Interviewer: Which surface of this bacterial DUF5615 domain-containing protein does the antibody Fv cover?

Target: MKLLLDENLPKGLKQHFPEHEIYTVRDMGWQGKKNGELLMLMMADNFNVLITFDKNLRHQQNFAKYPIAVLVLNAWGNSMPFLEPLLPQMRETLSRSLPTGATVVSLS

Starting Fv: VH: QVQLVQSGAEVKKPGSSVKVSCKASGGSLSNNPTSWVRQAPGQGLEWMGGIHLIIGETNYAQKFQGRVTITADESTSTAYMELSSLRSEDTAVYYCARKTGGGPIVLSIWGQGTMVTVSS VL: DIQMTQSPSTLSASVGDRVTITCRASRDIDEYLAWYQQKPGKAPKLLIYLADNLQSGVPSRFSGSGSGTEFTLTISSLQPDDFATYYCQQHLSNNLYTFGGGTKVEIK

The two are predicted to dock like this:
Amino acid sequence: MKLLLDENLPKGLKQHFPEHEIYTVRDMGWQGKKNGELLMLMMADNFNVLITFDKNLRHQQNFAKYPIAVLVLNAWGNSMPFLEPLLPQMRETLSRSLPTGATVVSLS
Amino acid sequence: QVQLVQSGAEVKKPGSSVKVSCKASGGSLSNNPTSWVRQAPGQGLEWMGGIHLIIGETNYAQKFQGRVTITADESTSTAYMELSSLRSEDTAVYYCARKTGGGPIVLSIWGQGTMVTVSS
Amino acid sequence: DIQMTQSPSTLSASVGDRVTITCRASRDIDEYLAWYQQKPGKAPKLLIYLADNLQSGVPSRFSGSGSGTEFTLTISSLQPDDFATYYCQQHLSNNLYTFGGGTKVEIK
């Protein structure tokens, strides 16, 4: 799949998903885009999944218009030490067909 | 595969304007930004500006601010660059370029170039 | 604007030589640097993006390295097709690009 890492996620996540095509918002030059603009850009560039720390995205009403899966990371912080424990569940979740809209990944 | 086809060579007098076209075939112009880059004879590449239709953004290099206007017509998949108040130092090959797919915004597809000669 | 300085401006080399071209940015641009090849009378061709990612169809003898302010393009074994002018370009963000002055690789 083609994955987009939201602006506040560490780029070090990219190396943990070699089976996917993965870029950051910064790689794409999309810094500061509003969530609706970001989803339009993702659709136009054939992205499948947005990975984000922003839990507010799961409440957005635009998913019917923008059929993008959103993977919401639930952790204490957005640095690699906080996110590394989520990696097994992230990889498992991304290995299957994701529904449009939000899927939350947490420490169990 | 997207191809960029530019309008033909032009000879212009100082003080006039030129408008170069860039038609995208085999794909949509609106999905990715289109940039304009020029190259004076024997010189390097110089980015002039670009347009991204989906988000309605147009950006210009400071050197060309006030003289360059970049527009696009989505219905014809054609981008335009107009340079006004031409001088002899504006003699150059003008390229349009854009990205295809995948990665970051880099210039992976280029038009053939349009020679603009400004002579008195 | 971010200034990009290439060195050398001209380089003489023989087929089979290892060629190294450098590019310096006036400020930190992370890994957001591209390399282009241009032959006389032709449009530039993208070789490398994100400092070290080979564009599809580019031969593996080309490689890029660097981050921050210092970058290199290396051709491990120069071929006849590689005599050209090479340009670096920063692509940090906002569609505001600047190119280096170019490095002409000539036959010795």

Designer: A largely helical patch, where the target's Met28 and Leu41 lie among charged residues such as Lys11, Arg26, Asp27 and Asp45. All structures and outcomes here are a model's predictions, not measurements. Numbering is sequential along each chain, and residues without a chain label are the target's. The template is the best design so far.

Interviewer: Does heavy-chain I105D bring stronger predicted binding than the starting design?

Designer: No, it weakens. Heavy-chain Ile105 rests against Met28, while the aspartate variant finds no reliable pose. A negative charge probably sits badly between greasy Met28 and acidic Asp27.

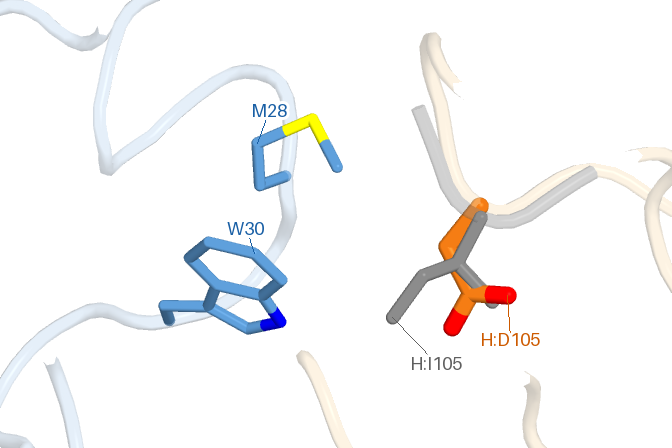
Heavy-chain I105D near Met28 and Trp30, with the old side chain gray, the new one orange and target residues blue. Throughout, dashed lines are the polar contacts of just the one model drawn; the description keeps to bonds found in a majority of the models.

Interviewer: Does heavy-chain I105S + light-chain E31Y + L33V strengthen modelled binding?

Designer: Yes, and this becomes the template. Light-chain Glu31 pairs with Lys11 but sits near the like-charged Asp27. Tyrosine lies against both and hydrogen-bonds to Asp27, plausibly relieving repulsion. Heavy-chain Ser105 only grazes Asp27 and Met28, and light-chain position 33 has no lasting contact either way. No single substitution can take the credit.

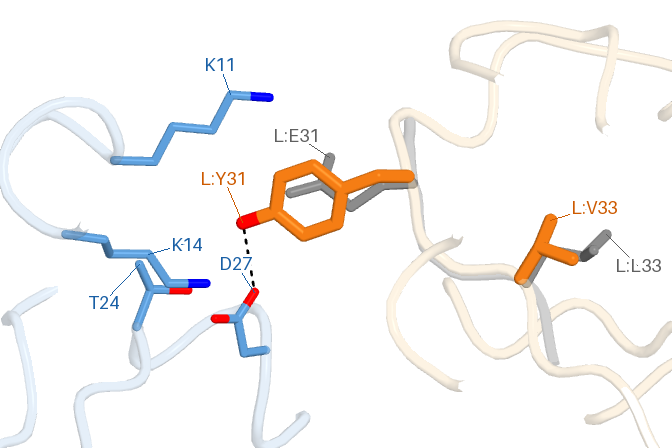
Light-chain E31Y + L33V with Lys11, Lys14, Thr24 and Asp27.

Interviewer: Does light-chain L92Y leave predicted binding better or worse?

Designer: About equal, so the template stays. Where leucine brushes Arg26 and Gln31, tyrosine leans on Arg26 and makes backbone hydrogen bonds with both. However, light-chain Asp30 loses its salt bridge to Arg26, perhaps cancelling the gain.

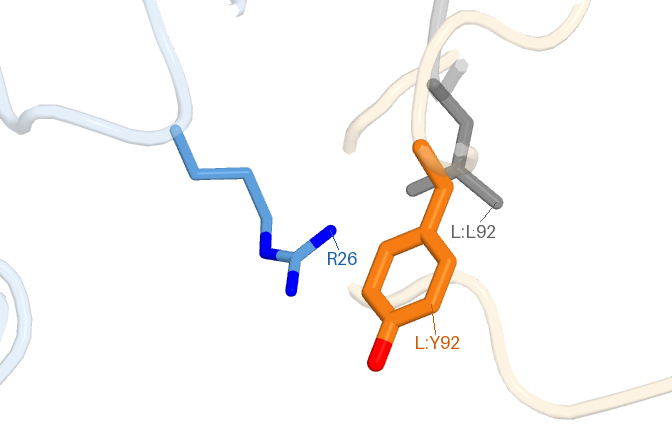
Light-chain L92Y beside Arg26.

Interviewer: Is heavy-chain I54L + I55V + light-chain L92Y predicted to improve on the template?

Designer: Yes, and all three carry forward. Heavy-chain Leu54 keeps the Met40 contact, and heavy-chain Val55 touches Glu37 as well as Leu41. Light-chain Tyr92 repeats its contacts, and heavy-chain Ser105 gains a backbone hydrogen bond with Asp27. Since the tyrosine alone is neutral, the heavy-chain pair probably helps, independently or with it.

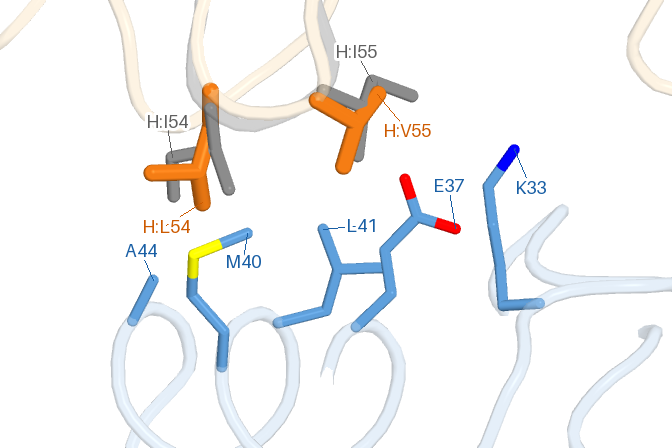
Heavy-chain I54L + I55V near Glu37, Met40 and Leu41.

Interviewer: Would heavy-chain N31T + S105R + light-chain D30P outcompete the template?

Designer: It is predicted to lose. Heavy-chain Thr31 preserves the Ala44 contact, but heavy-chain Arg105 reaches Met28 and Gly29 without serine's backbone bond to Asp27. Proline removes the salt bridge that light-chain Asp30 now makes with Lys11. Either loss could matter.

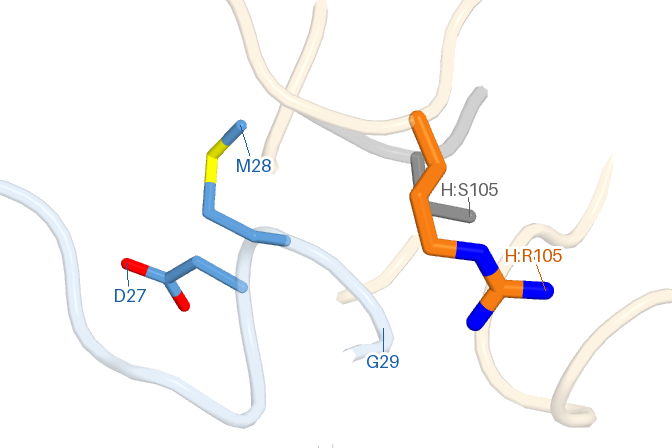
Heavy-chain S105R with Asp27, Met28 and Gly29.

Interviewer: Is heavy-chain L54F + light-chain Y31D + Y92L a better binder in the model?

Designer: No, a far poorer one. Heavy-chain Phe54 touches Met40 and Leu41, but light-chain Asp31 trades hydrogen bonds to Lys14 and Asp27 for a Lys11 salt bridge, putting negative charge near Asp27 again. Light-chain Leu92 also gives up the backbone bonds to Arg26 and Gln31.

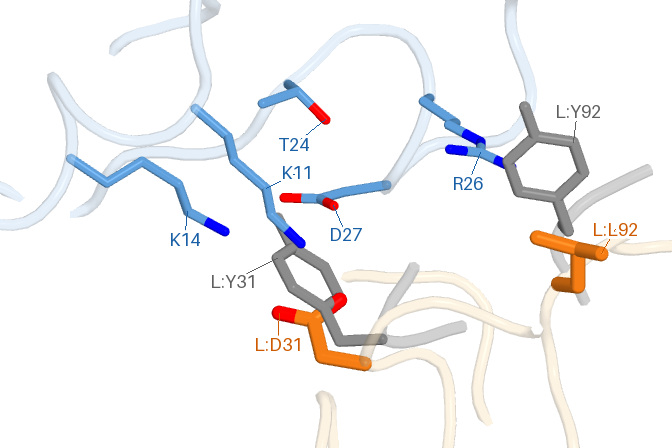
Light-chain Y31D + Y92L with Lys11, Lys14, Arg26 and Asp27.

Interviewer: Does heavy-chain N32Y + L54I + V55F bring stronger predicted binding?

Designer: No, much weaker. Yet the new tyrosine hydrogen-bonds to Asp45, isoleucine retains Met40, and phenylalanine spreads across Lys33, Glu37, Met40 and Leu41. These contacts don't explain the drop, though the rings may be too bulky.

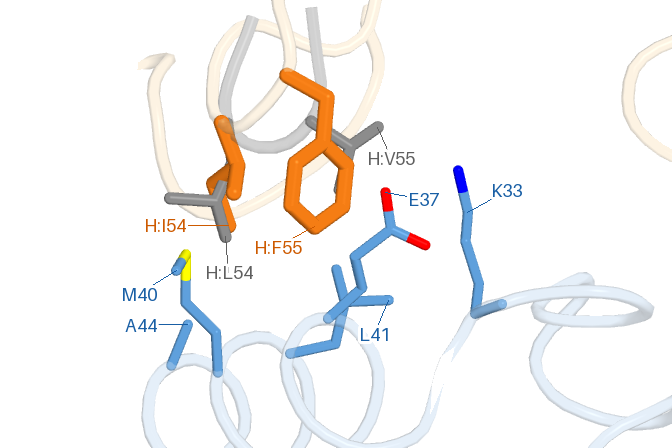
Heavy-chain L54I + V55F near Lys33, Glu37, Met40 and Leu41.

Interviewer: Does heavy-chain L54I + light-chain L50S + Y92F strengthen modelled binding?

Designer: No, it falls sharply. Isoleucine and phenylalanine keep their predecessors' contacts, but light-chain Ser50 hardly reaches Asp27, which leucine covers. Heavy-chain contacts with Tyr23, Glu37 and Ala44 also disappear, so the cause is hard to place.

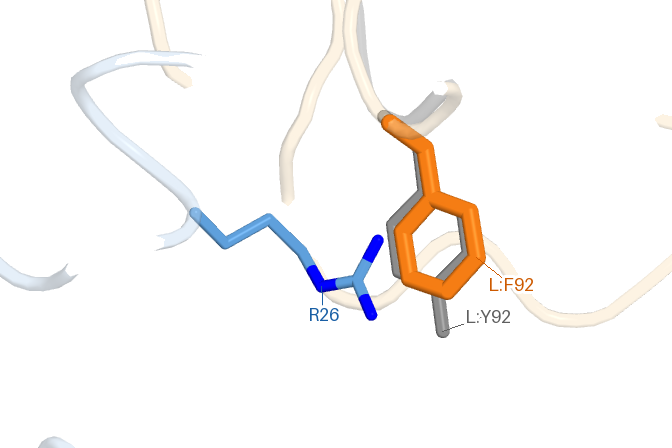
Light-chain Y92F beside Arg26.

Interviewer: Better or worse with heavy-chain V55W + light-chain D30N + Y32F?

Designer: Predicted to be far worse, with no dependable pose. Phenylalanine lacks the hydroxyl of light-chain Tyr32, a residue that hydrogen-bonds to Thr24 and Asp27. Asparagine cannot form the Lys11 salt bridge, and tryptophan may crowd Glu37 and Leu41.

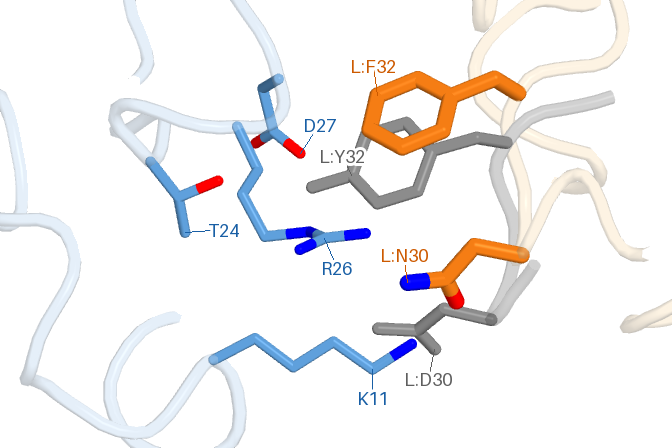
Light-chain D30N + Y32F with Lys11, Thr24, Arg26 and Asp27.

Interviewer: Is light-chain N95E predicted to be an improvement?

Designer: No, a step backward. Neither side chain holds onto the target, but the pose shifts. Heavy-chain Leu54 leaves Met40, heavy-chain Val55 leaves Glu37, and light-chain Tyr32 loses its bond to Asp27's backbone. The effect seems indirect.

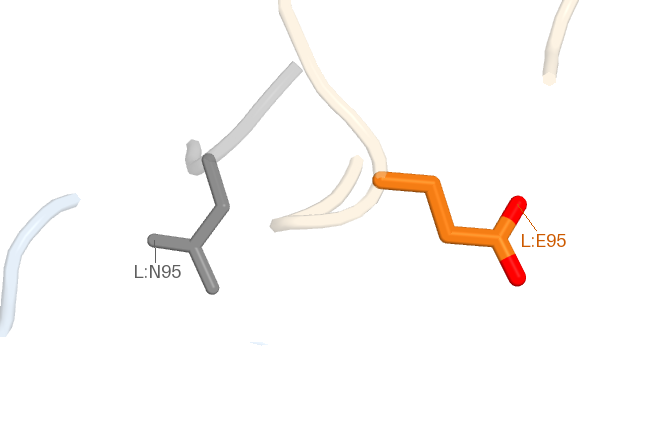
Light-chain N95E, with the old binder laid onto the new pose and no target residue close enough to draw.

Interviewer: Would heavy-chain G103M + P104T + light-chain N94T outcompete the template?

Designer: It is expected to lose heavily. In the template, heavy-chain Pro104 sits against Tyr23, and light-chain Asn94 hydrogen-bonds to Gly29 and Gln31. The variant docks differently, with methionine by Asp6, Asn8 and Asp54, and light-chain Thr94 against Trp76 and Phe82. The original residues may help set the loops' shape.

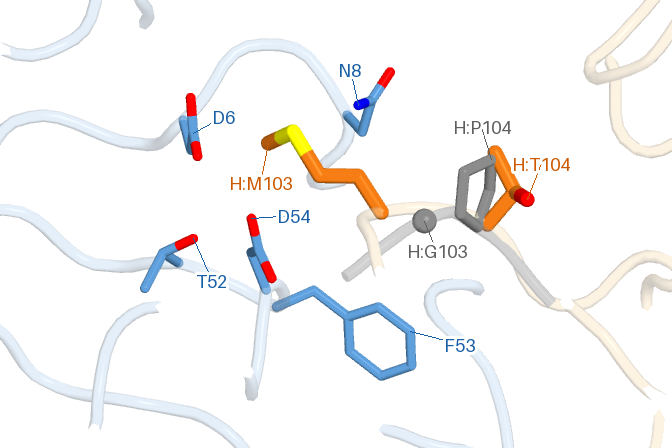
Heavy-chain G103M + P104T near Asp6, Asn8, Phe53 and Asp54, with the old binder laid onto the new pose.

Interviewer: Is light-chain S93D a better binder in the model?

Designer: Yes, and it becomes the template. Serine skims Arg26 and Gln31, aspartate makes no persistent contact, and light-chain Asn94 stops resting against Gln31. The contacts don't account for the gain. Longer-range attraction to Arg26 is only a guess.

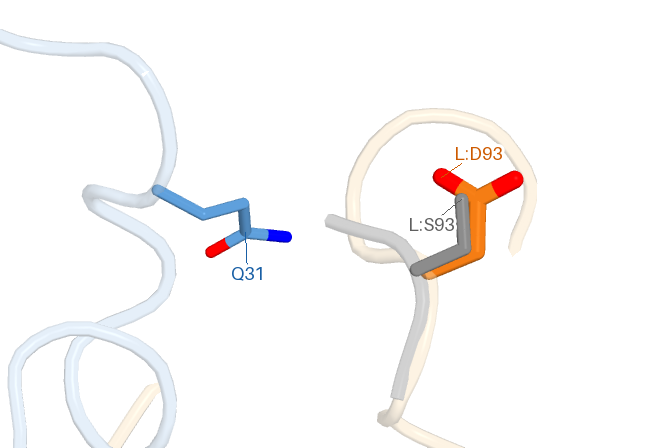
Light-chain S93D near Gln31.

Interviewer: Does heavy-chain S105D bring stronger predicted binding?

Designer: No, far weaker. Serine's backbone bond to Asp27 and its Met28 contact vanish, and aspartate lands by Gly77 in another pose. This again suggests that Asp27 repels an acid here.

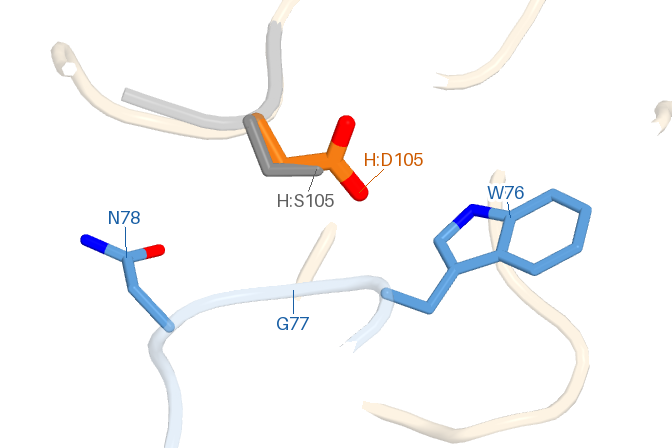
Heavy-chain S105D near Trp76, Gly77 and Asn78, with the old binder laid onto the new pose.

Interviewer: Does light-chain Y92H strengthen modelled binding?

Designer: No, it gets much weaker. Histidine keeps the Arg26 contacts and adds a backbone bond with Gln31, while light-chain Tyr32 loses its bond to Asp27's backbone. The larger tyrosine may support that neighbor, but the contacts hardly explain so steep a fall.

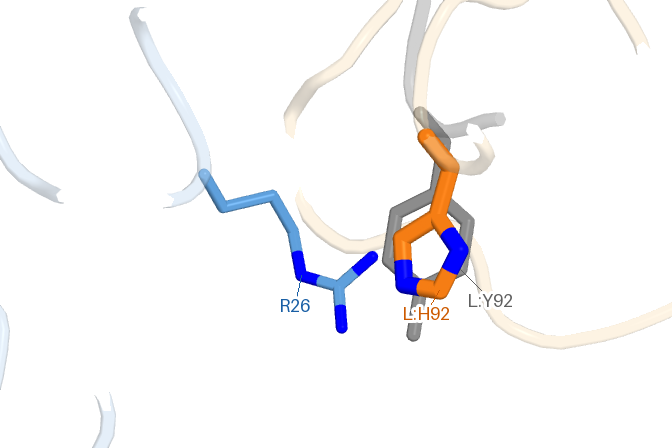
Light-chain Y92H beside Arg26.

Interviewer: Better or worse with heavy-chain N32F + G101P + S105D?

Designer: Far worse in the prediction, with no trustworthy pose. The original asparagine and glycine only brush Asp45, though proline could distort the loop. The aspartate, very damaging alone, may be explanation enough.

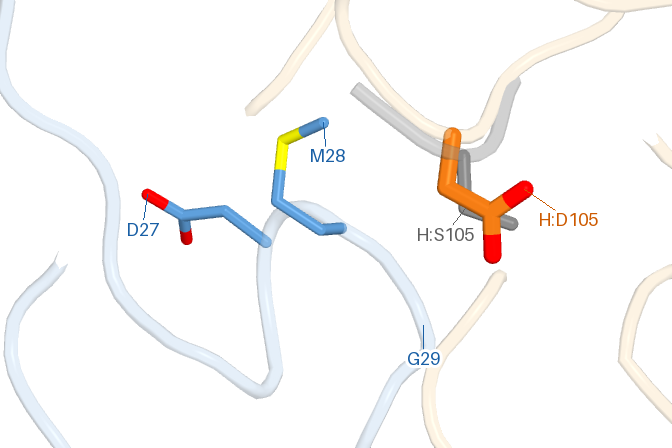
Heavy-chain S105D with Asp27, Met28 and Gly29, the variant laid onto the earlier design's pose.

Interviewer: Is heavy-chain K99G + P104F + light-chain N94E predicted to be an improvement?

Designer: No, a setback. Glycine removes heavy-chain Lys99's salt bridge with Asp45, and the pose changes. Phenylalanine meets Asn8 instead of Tyr23, and glutamate meets Phe82 instead of Gly29 and Gln31. Several likely anchors go at once.

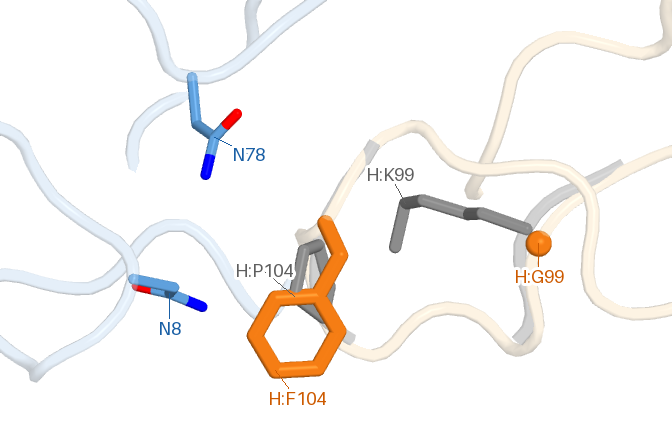
Heavy-chain K99G + P104F near Asn8 and Asn78, with the old binder laid onto the new pose.

Interviewer: Would heavy-chain N32F outcompete the template?

Designer: It would plausibly lose, by the prediction. The ring presses on Asp45, which asparagine scarcely reaches, and heavy-chain Gly102 gains a backbone bond with Tyr23. But packing is lost at Glu37, Met28 and Lys11, suggesting that bulk here unsettles the wider fit.

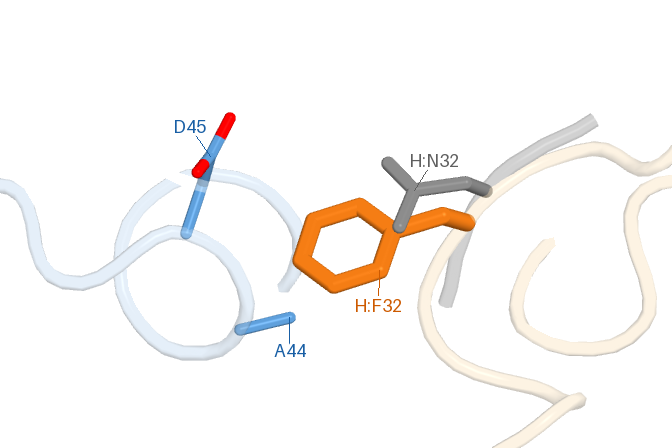
Heavy-chain N32F near Ala44 and Asp45.

Interviewer: Which design comes out best overall?

Designer: The one carrying heavy-chain I54L + I55V + I105S and light-chain E31Y + L33V + L92Y + S93D. It is predicted to bind far better than the start, with moderate confidence in its interface.

Final Fv: VH: QVQLVQSGAEVKKPGSSVKVSCKASGGSLSNNPTSWVRQAPGQGLEWMGGIHLLVGETNYAQKFQGRVTITADESTSTAYMELSSLRSEDTAVYYCARKTGGGPSVLSIWGQGTMVTVSS VL: DIQMTQSPSTLSASVGDRVTITCRASRDIDYYVAWYQQKPGKAPKLLIYLADNLQSGVPSRFSGSGSGTEFTLTISSLQPDDFATYYCQQHYDNNLYTFGGGTKVEIK

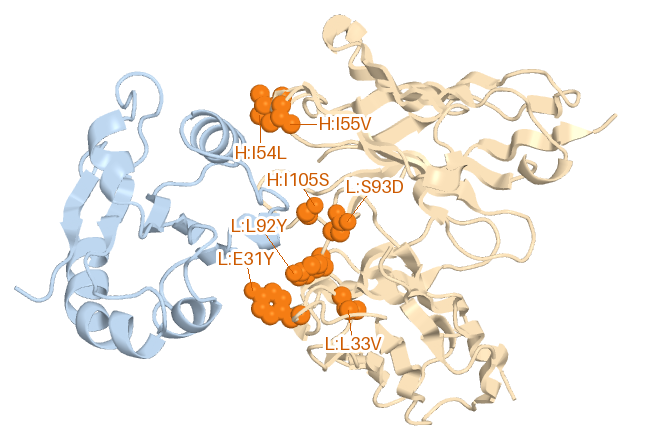
The final complex, target pale blue and binder pale orange, with side chains that differ from the start as orange spheres.

Interviewer: What does this target want from a binder?

Designer: The predictions favor tyrosines at light-chain 31, 32 and 92, covering Lys11, Arg26 and Asp27 with rings and hydrogen bonds. Heavy-chain 54 and 55 suit modest aliphatic side chains against Met40 and Leu41, and heavy-chain 105 suits a small, neutral one by Met28.

The favored design also pairs heavy-chain Lys99 with Asp45, heavy-chain Glu57 with Lys33, and light-chain Asp30 with Lys11. It keeps heavy-chain Pro104 at Tyr23 and light-chain Asn94 at Gly29 and Gln31. Several of these preferences rest only on combined substitutions, and the benefit of light-chain Asp93 remains unexplained.

The predictions argue against acids near Asp27, especially at heavy-chain 105 and probably at light-chain 31. They also disfavor histidine at light-chain 92, glutamate at light-chain 95, and aromatic bulk at heavy-chain 32 and possibly 55, even where it adds contacts.